The target was Group-specific protein: MRSVQDALYNWLTIKTVAEARPDDSAAKETYLLFQNMVYEEHKLRNVEVEKNEEMYLITYEINGERKSARFPLEAIDCFLDQMNREPEKYK

The starting nanobody, numbered sequentially along its chain, was: QLQLVESGGGLVQAGGSMRLSCAASGTIKYFPVGWHRQAPGKQRELVAKIYLGKGEYDDSVKGRFTISRDNTKNTVYLQMNSLKVEDTAVYYCAASLGIFGGDAYWGQGTQVTVSS

Folding the sequences together gives this model.
């Protein structure tokens, strides 16, 4: 069981990987696992992701309250960036 | 729930080699996976960890042990060479729940015994 912040961090990170690699069934399976944590375990609703030049901003509803989480771009994109630098290593 | 099953343990002479396997019931490609060991009367300690194709090792096994992963088989291996009596322990496979760690799924363990 993870905090909302940790669940969103993992969810968003694998989301970027799965979107960039649509034929990667492992990425999709992992994404669905963290999506379940976000929506079914933590009961988040209306999850929206925005990206600007410095960070990702996630807004969501929990227990009737609107809240947000912020992540630096590098913190989220580092996995995909590493995979793109060494593509044969991550087949 | 992700399940892990270790295999490959047993009795081996000092100086010998052994390969442990950790088979997962689902994908472990995007999870950090580690081998831990627990000798009698000691606390469980991390021996090797693999994440995104990179292995990291405890100083006591560096140069002798190699961790690797086969994503098509959802299996992580620990190749143990130049074994010493001090390597005697129950070896456990653990896959972290989060991409950067956190709660883990644990296997049941496999005994490795190194005789002099």
């Amino acid at each position: 069981m993870r905090s909302v912040q940790d669940a969103l961090y993992n969810w968003l990170t694998i989301k970027t990987v799965a979107e960039a690699r649509p034929d990667d069934s492992a990425a999709k399976e992992t994404y669905l696992l963290f999506q379940n944590m976000v929506y079914e375990e933590h009961k988040l609703r209306n999850v929206e992701v925005e990206k600007n030049e410095e960070m990702y901003l996630i807004t969501y509803e929990i227990n009737g309250e609107r809240k947000s989480a912020r992540f630096p771009l590098e913190a989220i994109d580092c996995f995909l960036d590493q995979m793109n630098r060494e593509p044969e290593k991550y087949k | 729930q992700l399940q892990l099953v270790e295999s490959g343990g047993g009795l081996v002479q000092a100086g010998g080699s052994m390969r442990l396997s950790c088979a997962a019931s689902g994908t472990i490609k995007y999870f950090p996976v580690g081998w831990h060991r627990q000798a009698p009367g000691k606390q469980r300690e991390l021996v090797a960890k693999i994440y995104l194709g990179k292995g990291e090792y405890d100083d006591s096994v560096k140069g002798r042990f190699t961790i690797s992963r086969d994503n098509t088989k959802n299996t992580v291996y620990l190749q143990m060479n130049s074994l010493k009596v001090e390597d005697t322990a129950v070896y456990y496979c653990a896959a972290s729940l989060g991409i950067f760690g956190g709660d883990a799924y644990w296997g049941q363990g496999t005994q490795v015994t190194v005789s002099s």

All structures and changes in binding described here came from computation, not from measurement.

The first mutant carried histidine in place of Gly26 in CDR1 and tyrosine in place of Leu52 in CDR2. It came out about level in the prediction with the starting design, which remained the reference. Histidine only grazed target Glu29, as glycine had. Tyrosine kept leucine's packing against target Phe79 and Tyr90 but lost the backbone hydrogen bond to Tyr90, a loss perhaps offset by new CDR1 contacts with target Arg21 and Leu33.

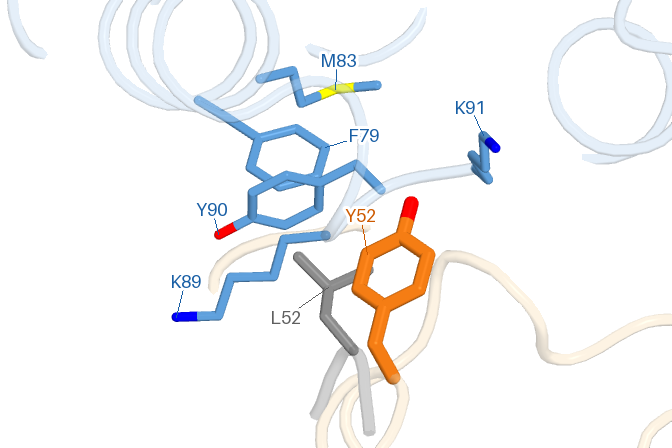
Tyrosine (orange) in place of Leu52 (gray) near target Phe79 and Tyr90 (blue), with the old binder laid onto the new pose. Dashes in these pictures mark polar contacts in a single prediction; only those that persist from model to model count as bonds in the text.

Valine in place of Lys54, in CDR2, came out behind in the prediction. Both side chains only brushed target Lys89, and binder Ile99 gained packing against target Tyr9, so the contacts did not explain the decline.

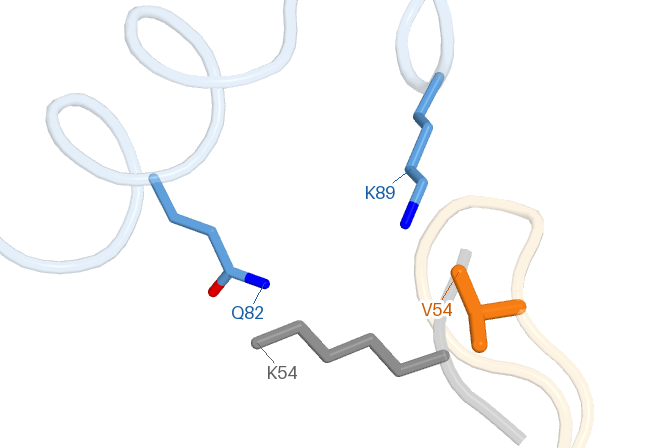
Valine in place of Lys54, near target Gln82 and Lys89.

With leucine in place of Tyr51 in CDR2 and glycine in place of Ile99 in CDR3, the design fell behind the reference. Tyr51 had rested on target Phe79, and Ile99 on Thr13 and Phe79, with a backbone hydrogen bond to target Asn10. The mutant could not be placed reliably; lost hydrophobic bulk or a more flexible loop may have been responsible.

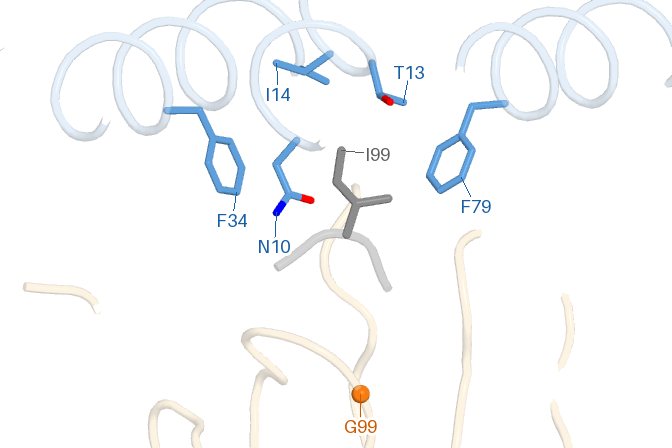
Glycine in place of Ile99, laid onto the earlier pose, near target Asn10, Thr13 and Phe79.

Methionine in place of Tyr30, in CDR1, left the design far behind in the prediction. Tyrosine had lain among target Ile14, Val17, Ala26, Ala27, Thr30 and Met83 while hydrogen bonding to Asp24. No dependable binding mode emerged, suggesting that flexible methionine filled this largely nonpolar site poorly.

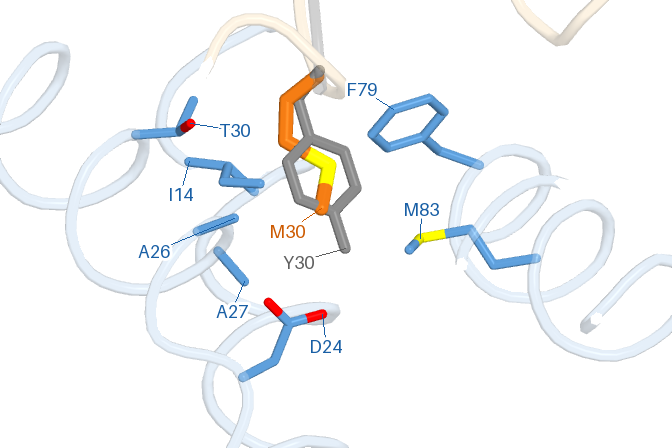
Methionine in place of Tyr30, near target Ile14, Asp24 and Met83.

A mutant with valine in place of Lys29 in CDR1 and tyrosine in place of Asp103 in CDR3 came out far behind. Lysine, although near the like charge of target Arg21, had formed a salt bridge with Asp24 and a hydrogen bond to the Tyr90 backbone. Asp103 had hydrogen bonded to the backbone of target Met1. Either loss could have mattered, but the mutant's position was too uncertain to tell.

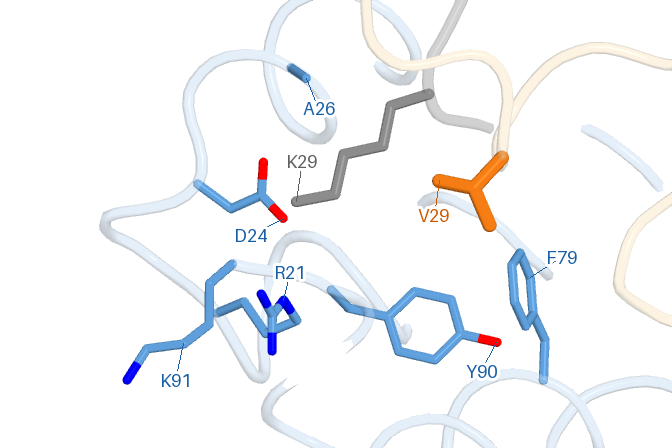
Valine in place of Lys29, near target Arg21, Asp24 and Tyr90.

Serine in place of Ile99, together with proline in place of Asp103, trailed the reference and gave no trustworthy complex. Serine offered little to replace isoleucine's packing on target Thr13 and Phe79, while proline removed a hydrogen-bonding side chain and may have constrained CDR3.

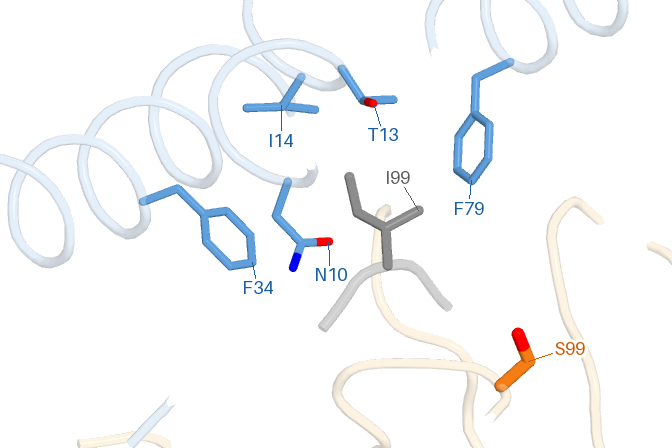
Serine in place of Ile99, laid onto the earlier pose, near target Thr13 and Phe79.

Phenylalanine in place of Leu97 and leucine in place of Gly98, both in CDR3, came out ahead in the prediction. Phe97 kept the contact with target Met37 and added Phe34. Where glycine had merely skimmed the surface, Leu98 packed against target Ile14 and Phe79 and made a backbone hydrogen bond to Asn10. Nearby, binder Ile99 traded target Phe79 for Tyr9, Phe100 left Tyr9, and Tyr105 reached target Leu33. Fuller coverage of these hydrophobic helical surfaces probably helped, though neither mutation was tested alone. This mutant became the reference.

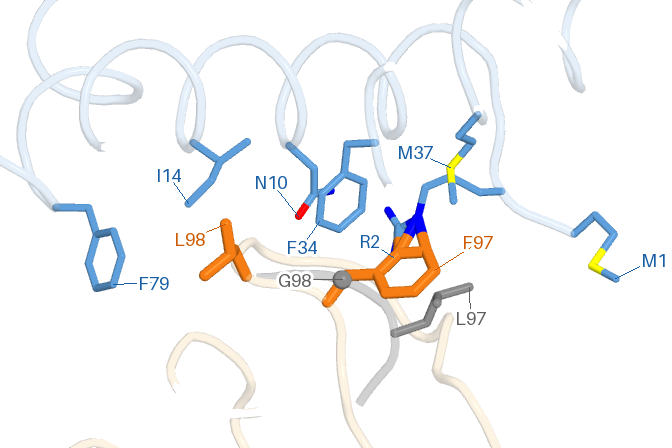
Phenylalanine in place of Leu97 and leucine in place of Gly98, near target Asn10, Ile14, Phe34, Met37 and Phe79.

Glutamine in place of Leu52 and leucine in place of Asp103 put the design behind the new reference. Glutamine still met target Tyr90 but was a more polar partner for its ring. Leu103 hardly reached target Arg2, whose backbone had hydrogen bonded to the aspartate. Either change could account for the result.

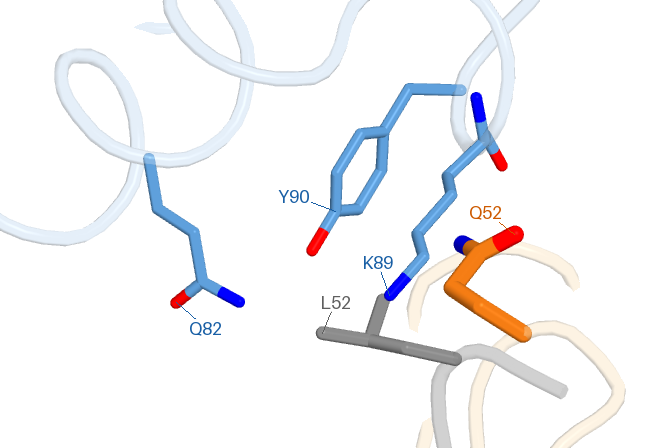
Glutamine in place of Leu52, near target Lys89 and Tyr90.

With arginine in place of Thr27 in CDR1 and valine in place of Leu98, the mutant came out far behind, and its placement was unresolved. Thr27 had sat against target Ala26 and Glu29, with a backbone hydrogen bond to the latter. Arginine may have been too bulky there, or valine too short to span target Ile14 and Phe79.

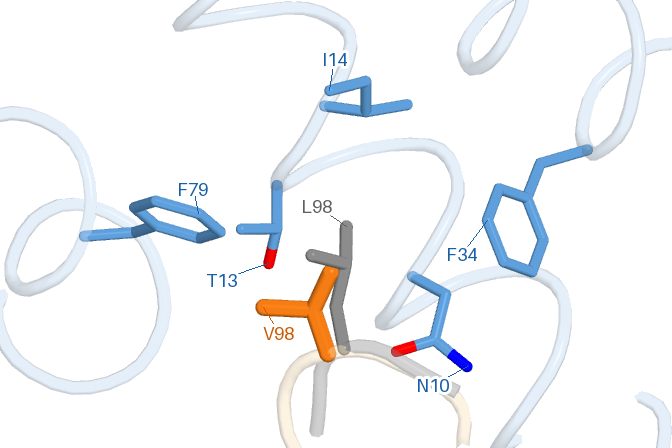
Valine in place of Leu98, near target Asn10, Ile14 and Phe79.

Valine in place of Ile99 and leucine in place of Tyr105, both in CDR3, fell far behind in the prediction. Ile99 had contacted target Tyr9 and Asn10, and Tyr105 had covered target Leu33. Both replacements were nonpolar but smaller, so reach may have mattered, although no reliable model was obtained to confirm this.

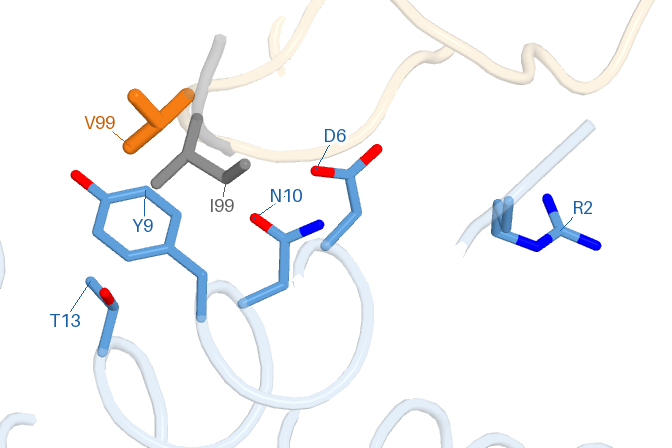
Valine in place of Ile99, near target Tyr9 and Asn10.

The CDR3 mutant with tyrosine in place of Phe100 and proline in place of Asp103 came out behind. Tyr100 settled against target Asp6 and Tyr9, where phenylalanine had only brushed Asp6. However, position 103 lost its hydrogen bond to target Arg2, and binder Tyr105 left target Leu33. These losses apparently outweighed any benefit from the added packing.

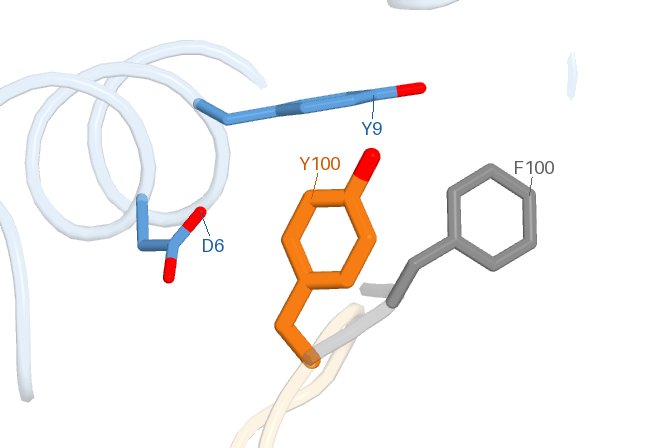
Tyrosine in place of Phe100, near target Asp6 and Tyr9.

Valine in place of Pro32, in CDR1, moved the design ahead in the prediction. Neither residue touched the target consistently, so the effect was presumably indirect, perhaps through release of proline's backbone constraint. Binder Phe97 gained target Asn10 and Ile14, binder Tyr30 shifted from target Ile14 and Val17 to Tyr90, and Lys29 lost its salt bridge with target Asp24. The mutation was carried into the reference.

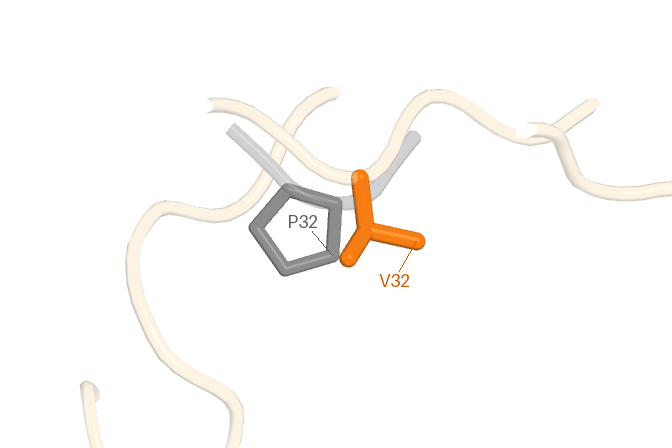
Valine in place of Pro32, with no target residue close enough to be drawn.

Tyrosine in place of Thr27, paired with methionine in place of Tyr51, came out far behind. Tyr27 added target Ser25 to its contacts but lacked the backbone hydrogen bond to Glu29, while position 51 stayed peripheral. Binder Lys29 and Tyr30 reverted to their earlier contacts, Phe31 lost target Phe34, and Phe97 lost target Phe79. The restored salt bridge seemingly could not compensate for the disturbed aromatic packing.

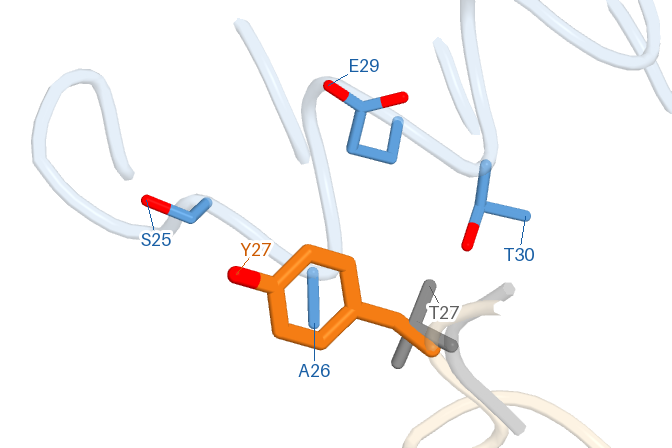
Tyrosine in place of Thr27, near target Ser25, Ala26 and Glu29.

Alanine in place of Phe97 and asparagine in place of Gly101, both in CDR3, left the mutant behind the reference. Alanine retained target Asn10 and Phe34 but no longer reached Ile14, Thr30 or Phe79, and binder Leu98 lost its packing on Asn10. Asn101 made only glancing contact with target Asp6, where glycine had no steady partner. Removal of the ring was the likelier cause, though it was not isolated.

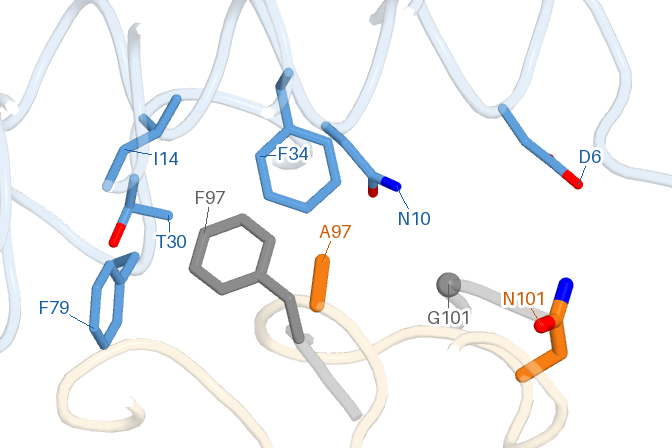
Alanine in place of Phe97 and asparagine in place of Gly101, near target Asp6, Ile14, Phe34 and Phe79.

With glutamate in place of Gly26 and histidine in place of Tyr30, the prediction put the design far behind and yielded no convincing complex. Tyr30 had hydrogen bonded to target Asp24 and lain against Ala26, Ala27, Phe79, Met83 and Tyr90. Histidine may have been too polar for that site, and glutamate may have been repelled by target Glu29.

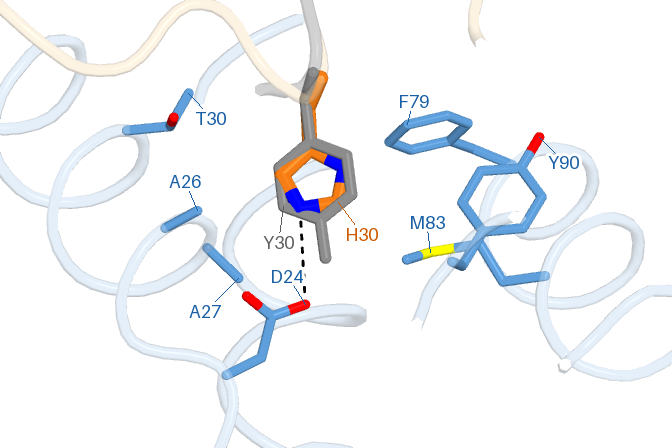
Histidine in place of Tyr30, near target Asp24, Ala27, Phe79 and Tyr90.

Leucine in place of Tyr30 and phenylalanine in place of Leu52 came out ahead, and this mutant became the reference. Leu30 kept target Ala26, Ala27 and Phe79 but gave up Asp24, Met83 and Tyr90, while Phe52 maintained the packing against Tyr90. Binder Lys29 lost both its hydrogen bond to target Tyr90 and its closeness to the positively charged Arg21. A compact nonpolar fit at position 30, aromatic contact at 52 or reduced repulsion could each have contributed. Tyrosine's hydrogen bond was evidently dispensable in this background.

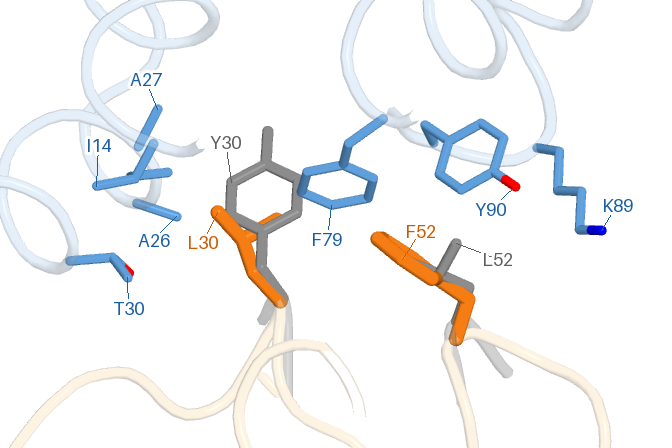
Leucine in place of Tyr30 and phenylalanine in place of Leu52, near target Ala26, Ala27, Phe79 and Tyr90.

Valine in place of Lys29, combined with isoleucine in place of Tyr51, dropped far behind in the prediction. Valine touched target Ala26 as lysine had, and position 51 lost only a marginal contact with target Phe79. These small differences did not explain so large a decline.

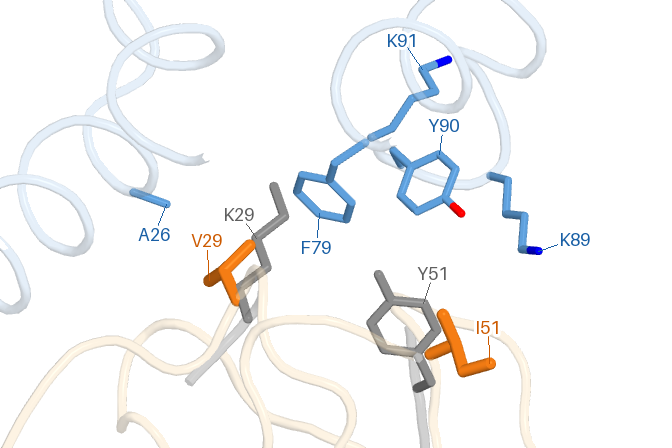
Valine in place of Lys29 and isoleucine in place of Tyr51, near target Ala26, Phe79 and Tyr90.

The best design overall carried Leu30, Val32, Phe52, Phe97 and Leu98. It came out far ahead of the starting nanobody in the prediction, with a confidently modelled interface.

Its sequence was: QLQLVESGGGLVQAGGSMRLSCAASGTIKLFVVGWHRQAPGKQRELVAKIYFGKGEYDDSVKGRFTISRDNTKNTVYLQMNSLKVEDTAVYYCAASFLIFGGDAYWGQGTQVTVSS

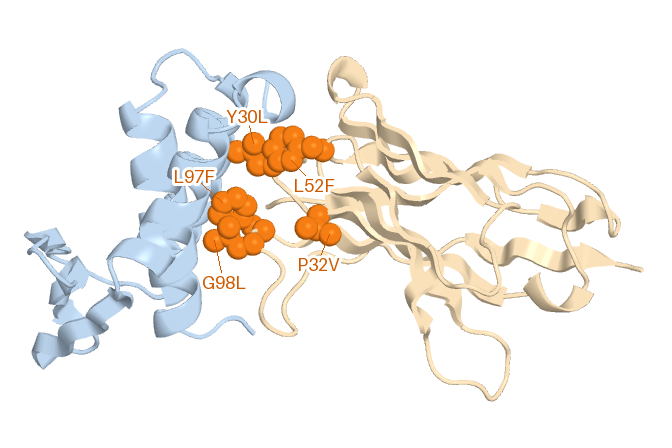
The final complex, with the target in pale blue, the binder in pale orange and the side chains that differ from the start as orange spheres.

Taken together, the predictions favored a mainly hydrophobic interface with the target's helices. At its center were large nonpolar side chains at binder positions 97 and 98, which together covered target Tyr9, Asn10, Thr13, Ile14, Thr30, Phe34 and Phe79. Around them, the favored design set leucine at 30 against target Ala26, Ala27 and Phe79, and aromatic rings at 31, 52 and 105 against target Phe34, Tyr90 and Leu33, respectively. It kept a small threonine at 27 beside target Glu29 and aspartate at 103 beside target Arg2, and valine was preferred to proline at the supporting position 32.

The predictions disfavored methionine at 30 and valine at 54. On the less certain evidence of paired mutations, they also disfavored smaller side chains at 97 to 99 or 105, bulky residues at 27, histidine at 30, glutamine at 52, and the replacements tried for Lys29, Tyr51 and Asp103.